The target is a site-specific integrase from Bacteroidales.

Target sequence: MSTTISVVCYKSKVLKNNESPLMLRICKDGKRKYESIGISILPSLWDFKQNKPTRKCPNKEYIERLIAEKVKVYTDKVIEFKSQEKEFTATSLMEKVNKPVKRKTVQEVFNQYIQELESANRLRYADMYKCTMHSLIKFNKHLDIPFSDMDTIWLKRYGQS

Starting minibinder sequence: MKKEKKEISAELADAVQMLRILENVEEYADEKIRKLRKDGDDKRYLKYKKKRAVFKVMIKLLKLFIKELEEEEEEEEEEE

In silico complex, binder last:
């Protein structure tokens, strides 16, 4: 078990309403990373041995559902990384969850810069980018791929085509 | 002597890596073109010259994209 994901009550921090924030905790390779899950609880209503609300917590089921949902998001990302044999740290895992990279595709970046050049009336430069884009599309059929797909092997294949 | 370097996103780091790959491929293509001209293989020479022109444009495009990503990260830091 190299990665553990849990929610804890951060009792050392006390908010104005006397509650303490609930924090998601990632432990990997002896390192820990914390993030607020956006809710707080009175420490007297938290079972620190089991890391869950006590039976007397009035919103117990709601809080447990929020915890389960947050843990599931991170657990699913860990499974995704392992299925891709991708290395990660507690920090990079948290970054990937909180800033899911909606990576612009190669096509989108071409379209963006062509549009900018056309808007600036730089039509010769826009045509240069269009010609390049069409050559790549002729080879690959489409450019709805991230730039990371254009690795050394891909580029060698393109160059020999 | 490790300084703080954890200020760039994964997307920016990947783009910089790709730029490095493209620059190496362009350099290899230049050597290949010189050999094809020397060997008199005009058909392959012209084909590779067109491919090198594509690589040059891709490098320009990627540099513009990297600059945009760097500016976006600076704006995020200023929102604190």

All structures and effects on binding described here are computed predictions, not laboratory measurements.

## Mutant 1: K60Y

The predicted grip of the K60Y mutant on the target loosens sharply. Binder Lys60, in helix 2, only grazes target Met128 and Tyr129, yet with tyrosine here the binder cannot be placed reliably. A rigid ring may fit less readily than a flexible, charged chain, but the slight original contacts do not explain so large a loss. The starting design remains the running best.

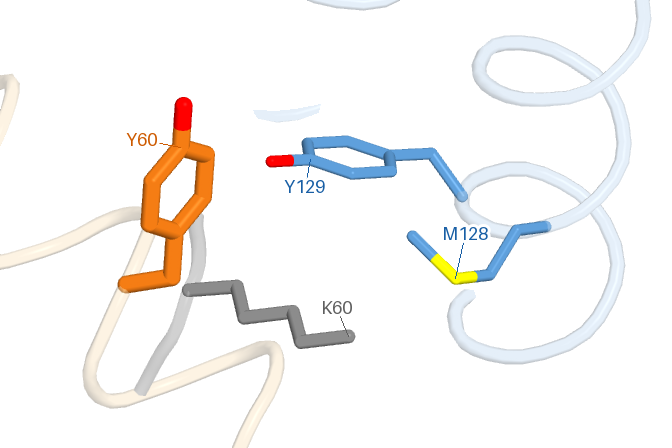
K60Y beside target Met128 and Tyr129, with the old side chain in gray, the new one in orange and target residues in blue. These views use one predicted model apiece and draw its polar contacts as dashes; a bond that most other predictions lack is treated as absent in the text.

## Mutant 2: L61A

Should L61A be adopted, the target is expected to be held more weakly. Binder Leu61, in helix 2, nestles among target Val109, Phe110, Tyr113 and Tyr129. Alanine scarcely reaches them, and binder Val57 also loses contact with target Met128. A methyl group probably leaves this hydrophobic pocket underfilled, and Leu61 stays.

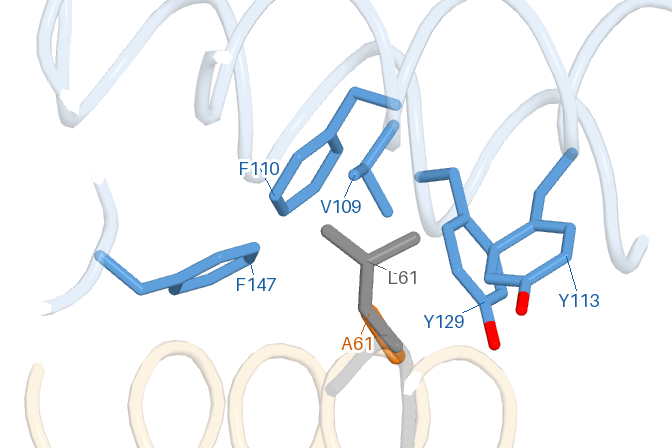
L61A among target Val109, Phe110, Tyr113, Tyr129 and Phe147.

## Mutant 3: L61Y

For binding to the target, L61Y is predicted to be very harmful. No dependable arrangement of the complex emerges, so the tyrosine's contacts are unknown. The pocket that accommodates leucine may lack room for the ring or a partner for its hydroxyl. The mutation is discarded.

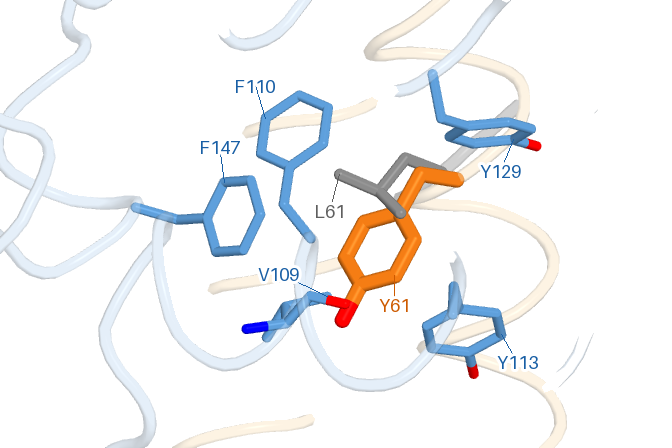
L61Y laid onto the earlier design's pose, with target Val109, Phe110, Tyr113, Tyr129 and Phe147.

## Mutant 4: E11D+D14A

If E11D+D14A is engineered into the binder, the target is predicted to find it a far looser partner. In binder helix 1, Glu11 brushes target Arg103 and Lys104, while Asp14 forms a salt bridge with Arg103. The mutant has no trustworthy binding geometry. Removing the charge pair plausibly contributes, but its effect cannot be separated from that of shortening residue 11. Neither mutation is kept.

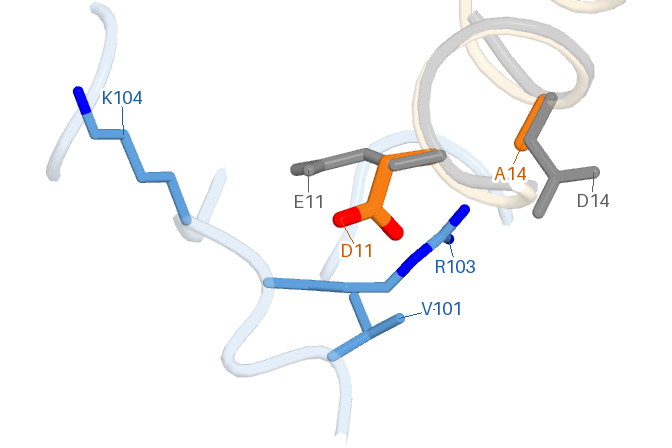
E11D+D14A superimposed on the earlier design's pose, near target Val101, Arg103 and Lys104.

## Mutant 5: E11I+D14P

With E11I+D14P, the modelled binder holds the target less firmly. Neither new residue keeps a consistent contact, so the salt bridge to target Arg103 disappears. Binder Val25 parts from target Leu155 and binder Phe65 from target Val109, while binder Val57 trades target Met128 for Phe110. Proline may also disturb helix 1, although neither mutation is isolated, and the contacts do not explain why this pair costs less than the previous one. Both are dropped.

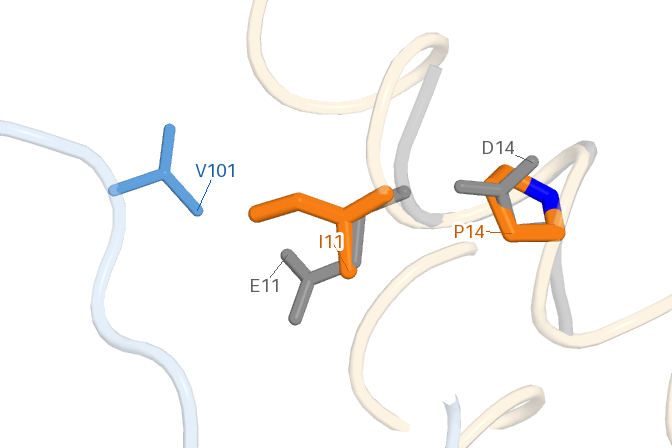
E11I+D14P near target Val101, with the old binder laid onto the new pose.

## Mutant 6: A10M

A10M versus the running best is roughly a tie in predicted binding. Binder residue 10, in helix 1, merely skims target Arg103 as either alanine or methionine. The longer side chain apparently finds no additional surface to bury, and Ala10 is retained.

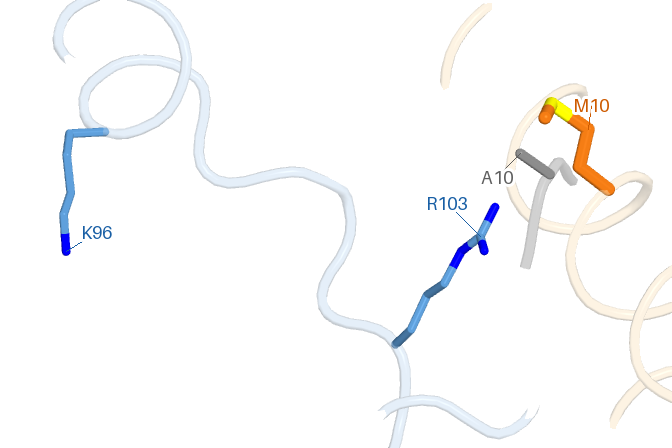
A10M with target Lys96 and Arg103.

## Mutant 7: F55L

The computed grip of the F55L mutant loosens. Binder Phe55, in helix 2, rests against target Tyr158, whereas leucine makes no lasting contact with the target. Hydrophobicity alone seems insufficient here, and the reach and flat face of the ring probably matter. Phe55 stays.

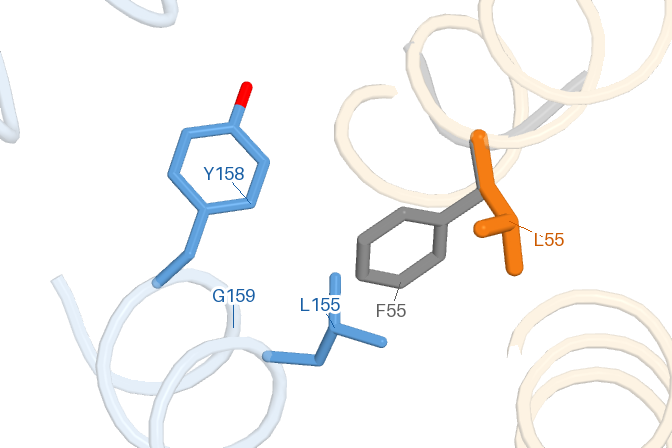
F55L beside target Leu155, Tyr158 and Gly159.

## Mutant 8: L61K

Should L61K be adopted, the target is predicted to be held much more weakly. Leucine's seat among target Val109, Phe110, Tyr113 and Tyr129 gives way to a complex too uncertain to interpret. Burying a charge in this largely nonpolar pocket is likely to be costly. Leu61 is kept, having outperformed a smaller, a larger and a charged replacement.

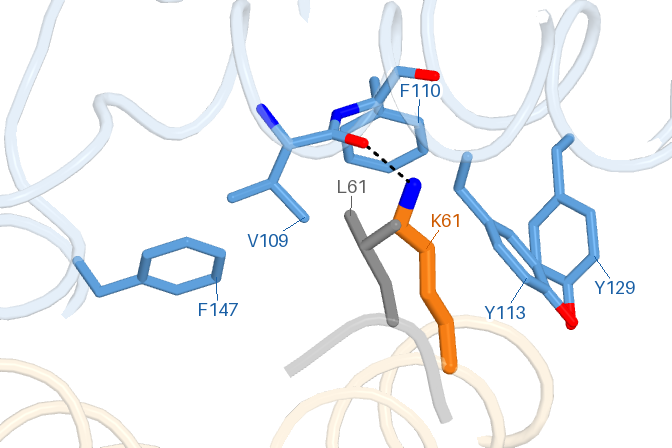
L61K among target Val109, Phe110, Tyr113, Tyr129 and Phe147.

## Mutant 9: D14V

For predicted binding, D14V is harmful. Binder Val14 touches target Ser148 but cannot form the salt bridge that aspartate makes with target Arg103. This mutant isolates position 14 and suggests that the charge pair is worth more than the new contact, consistent with both double mutants that remove it. The starting design is still the running best.

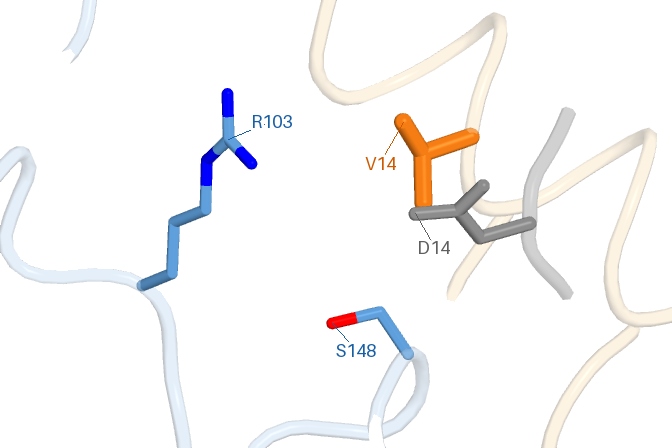
D14V with target Arg103 and Ser148.

## Mutant 10: I21Q

If I21Q is introduced, the target is expected to find the binder a tighter partner. Binder Ile21, in helix 1, simply leans against target Thr152, whereas glutamine hydrogen-bonds to both its backbone and its side chain. An amide appears to suit this polar spot, enough to offset two losses: the hydrogen bond from binder Lys47 to the backbone of target Gln160, and the contact of binder Met58 with target Met150. The I21Q mutant becomes the running best.

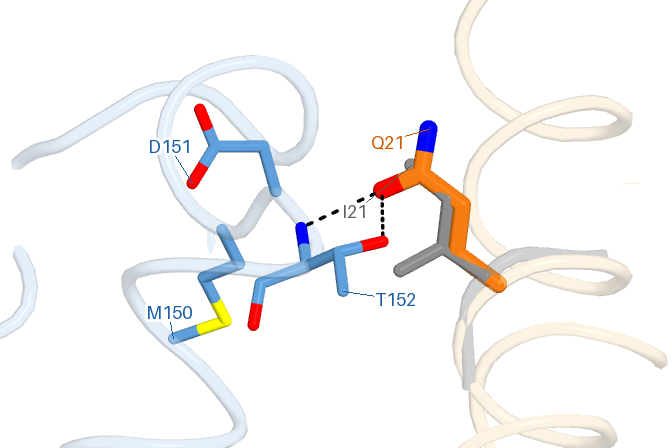
I21Q near target Met150, Asp151 and Thr152, with the old binder laid onto the new pose.

## Mutant 11: F65V

With F65V, the binder is predicted to hold the target less firmly. In the running best, binder Phe65 in helix 2 lies against target Lys104, Val109 and Phe147, and its backbone hydrogen-bonds to target Tyr113. Valine keeps only the Val109 contact, and the binder shifts position. Binder Leu64 and Glu68 lose their hydrogen bonds to Tyr113, although binder Met58 regains target Met150. The large ring probably helps seat this part of the helix, and Phe65 is retained.

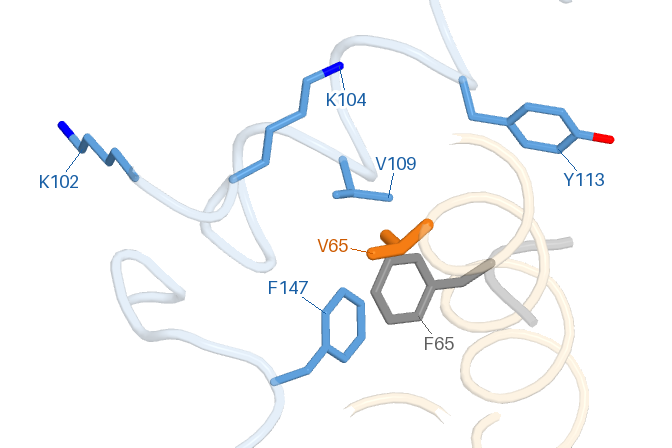
F65V with target Lys102, Lys104, Val109, Tyr113 and Phe147.

## Mutant 12: L64Y

Between L64Y and the running best, the predicted advantage in binding goes to the mutant. Binder Leu64, in helix 2, engages only target Tyr113, through packing and a backbone hydrogen bond. Tyrosine spreads across target Val109, Tyr113 and Glu116, and hydrogen-bonds to target Gln112 and Glu116. A ring tipped with a hydroxyl plausibly suits this border between nonpolar and polar surface.

Binder Leu61 also gains contact with target Phe147, while binder Glu68 loses its hydrogen bond to Tyr113 and lies near the like charge of Glu116. L64Y is carried forward with I21Q.

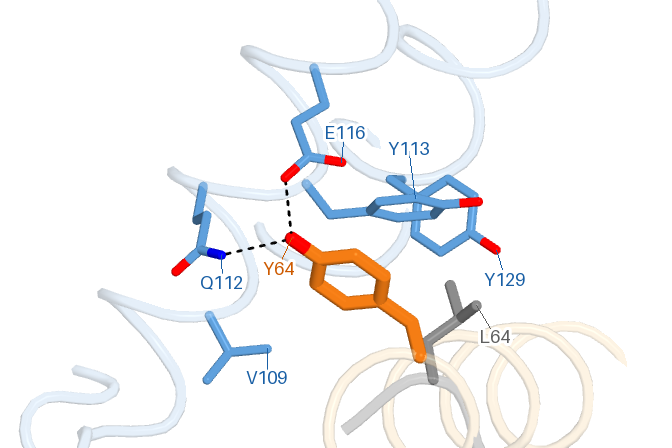
L64Y beside target Val109, Gln112, Tyr113, Glu116 and Tyr129.

## Mutant 13: Y64T

The modelled grip of the Y64T mutant slackens. Threonine still meets target Tyr113 but gives up the contact with target Val109 and the hydrogen bonds to target Gln112 and Glu116. A hydrogen bond regained between binder Gln21 and target Thr152 does not compensate. A hydroxyl on a short side chain apparently cannot replace tyrosine's reach and surface area, and Tyr64 stays.

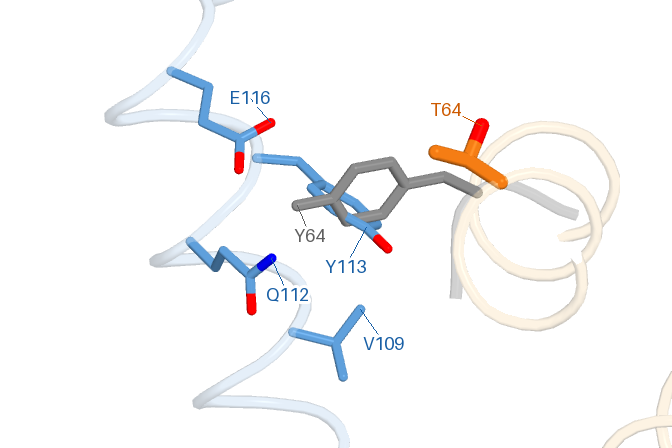
Y64T beside target Val109, Gln112, Tyr113 and Glu116.

## Mutant 14: E76D

Should E76D be adopted, the target is expected to be held about equally tightly. Binder residue 76 lies toward the end of helix 2 and has no persistent target partner in either form. Shortening it while preserving its charge presumably leaves the interface undisturbed. Glu76 is retained.

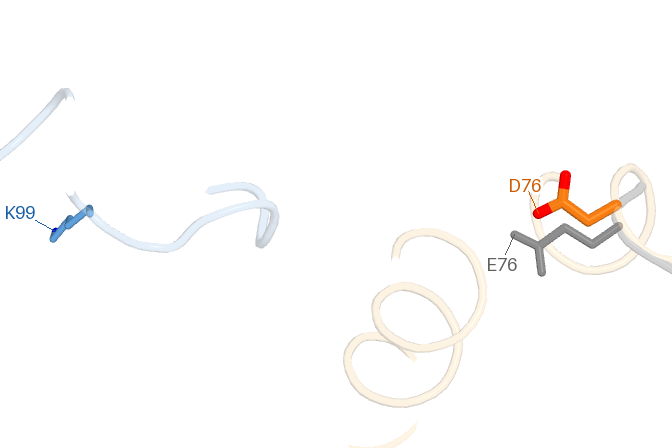
E76D with target Lys99.

## Mutant 15: M18A+V25Q

For binding to the target, M18A+V25Q is predicted to be beneficial. Both positions lie in helix 1. Binder Met18 contacts target Phe147 and Met150, of which alanine keeps Phe147. Binder Val25 contacts target Thr152 and Leu155, of which glutamine keeps Leu155.

Elsewhere, binder Lys3 now meets target Val101, and binder Gln21 settles against target Asp151 while losing its hydrogen bond to the Thr152 backbone. Binder Phe55 loses a contact with Leu155. Helix 1 may sit more comfortably, but these mixed changes do not clearly explain the gain, and neither mutation can be credited alone. Both are carried forward.

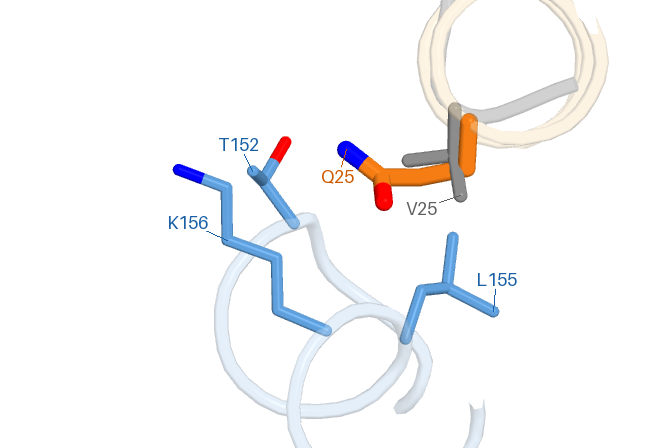
V25Q near target Thr152, Leu155 and Lys156.

## The final design and the target's preferences

The best design overall is M18A+I21Q+V25Q+L64Y. It is predicted to bind far better than the starting design, and its interface is modelled with confidence.

Final sequence: MKKEKKEISAELADAVQALRQLENQEEYADEKIRKLRKDGDDKRYLKYKKKRAVFKVMIKLLKYFIKELEEEEEEEEEEE

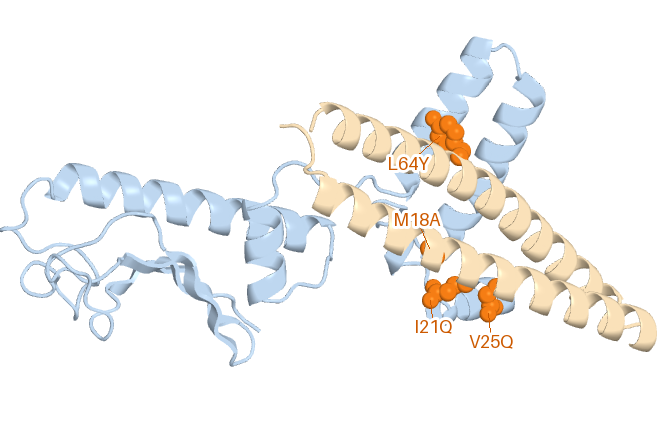
The whole final complex, with the target in pale blue, the binder in pale orange and the side chains that differ from the start as orange spheres.

The predictions favor a hydrophobic face on binder helix 2 with closely matched side-chain sizes. Position 61 prefers leucine in the pocket formed by target Val109, Phe110, Tyr113, Tyr129 and Phe147. Phenylalanine is favored over the smaller residues tried at position 55, against target Tyr158, and at position 65, against target Lys104, Val109 and Phe147. Binder Val54, Val57, Met58 and Leu62 complete this face. Around it, binder Lys47 and Lys51 hydrogen-bond to the end of the target chain, and binder Glu68 pairs with target Lys104, although these supporting positions are untested by mutation.

At the margins, the predictions favor side chains that reach polar partners: tyrosine at 64 for target Gln112 and Glu116, and aspartate at 14 for target Arg103. Glutamine is preferred at 21, beside target Asp151 and Thr152, although its hydrogen bonds do not persist in the final design. Binder Ala18 and Gln25 are supported only as a pair, and the mutations at 10 and 76 make little difference. The changes to avoid, according to the predictions, are shrinking, enlarging or charging Leu61, replacing the rings at 55, 64 or 65 with smaller side chains, removing the acid at 14, and exchanging Lys60 for tyrosine.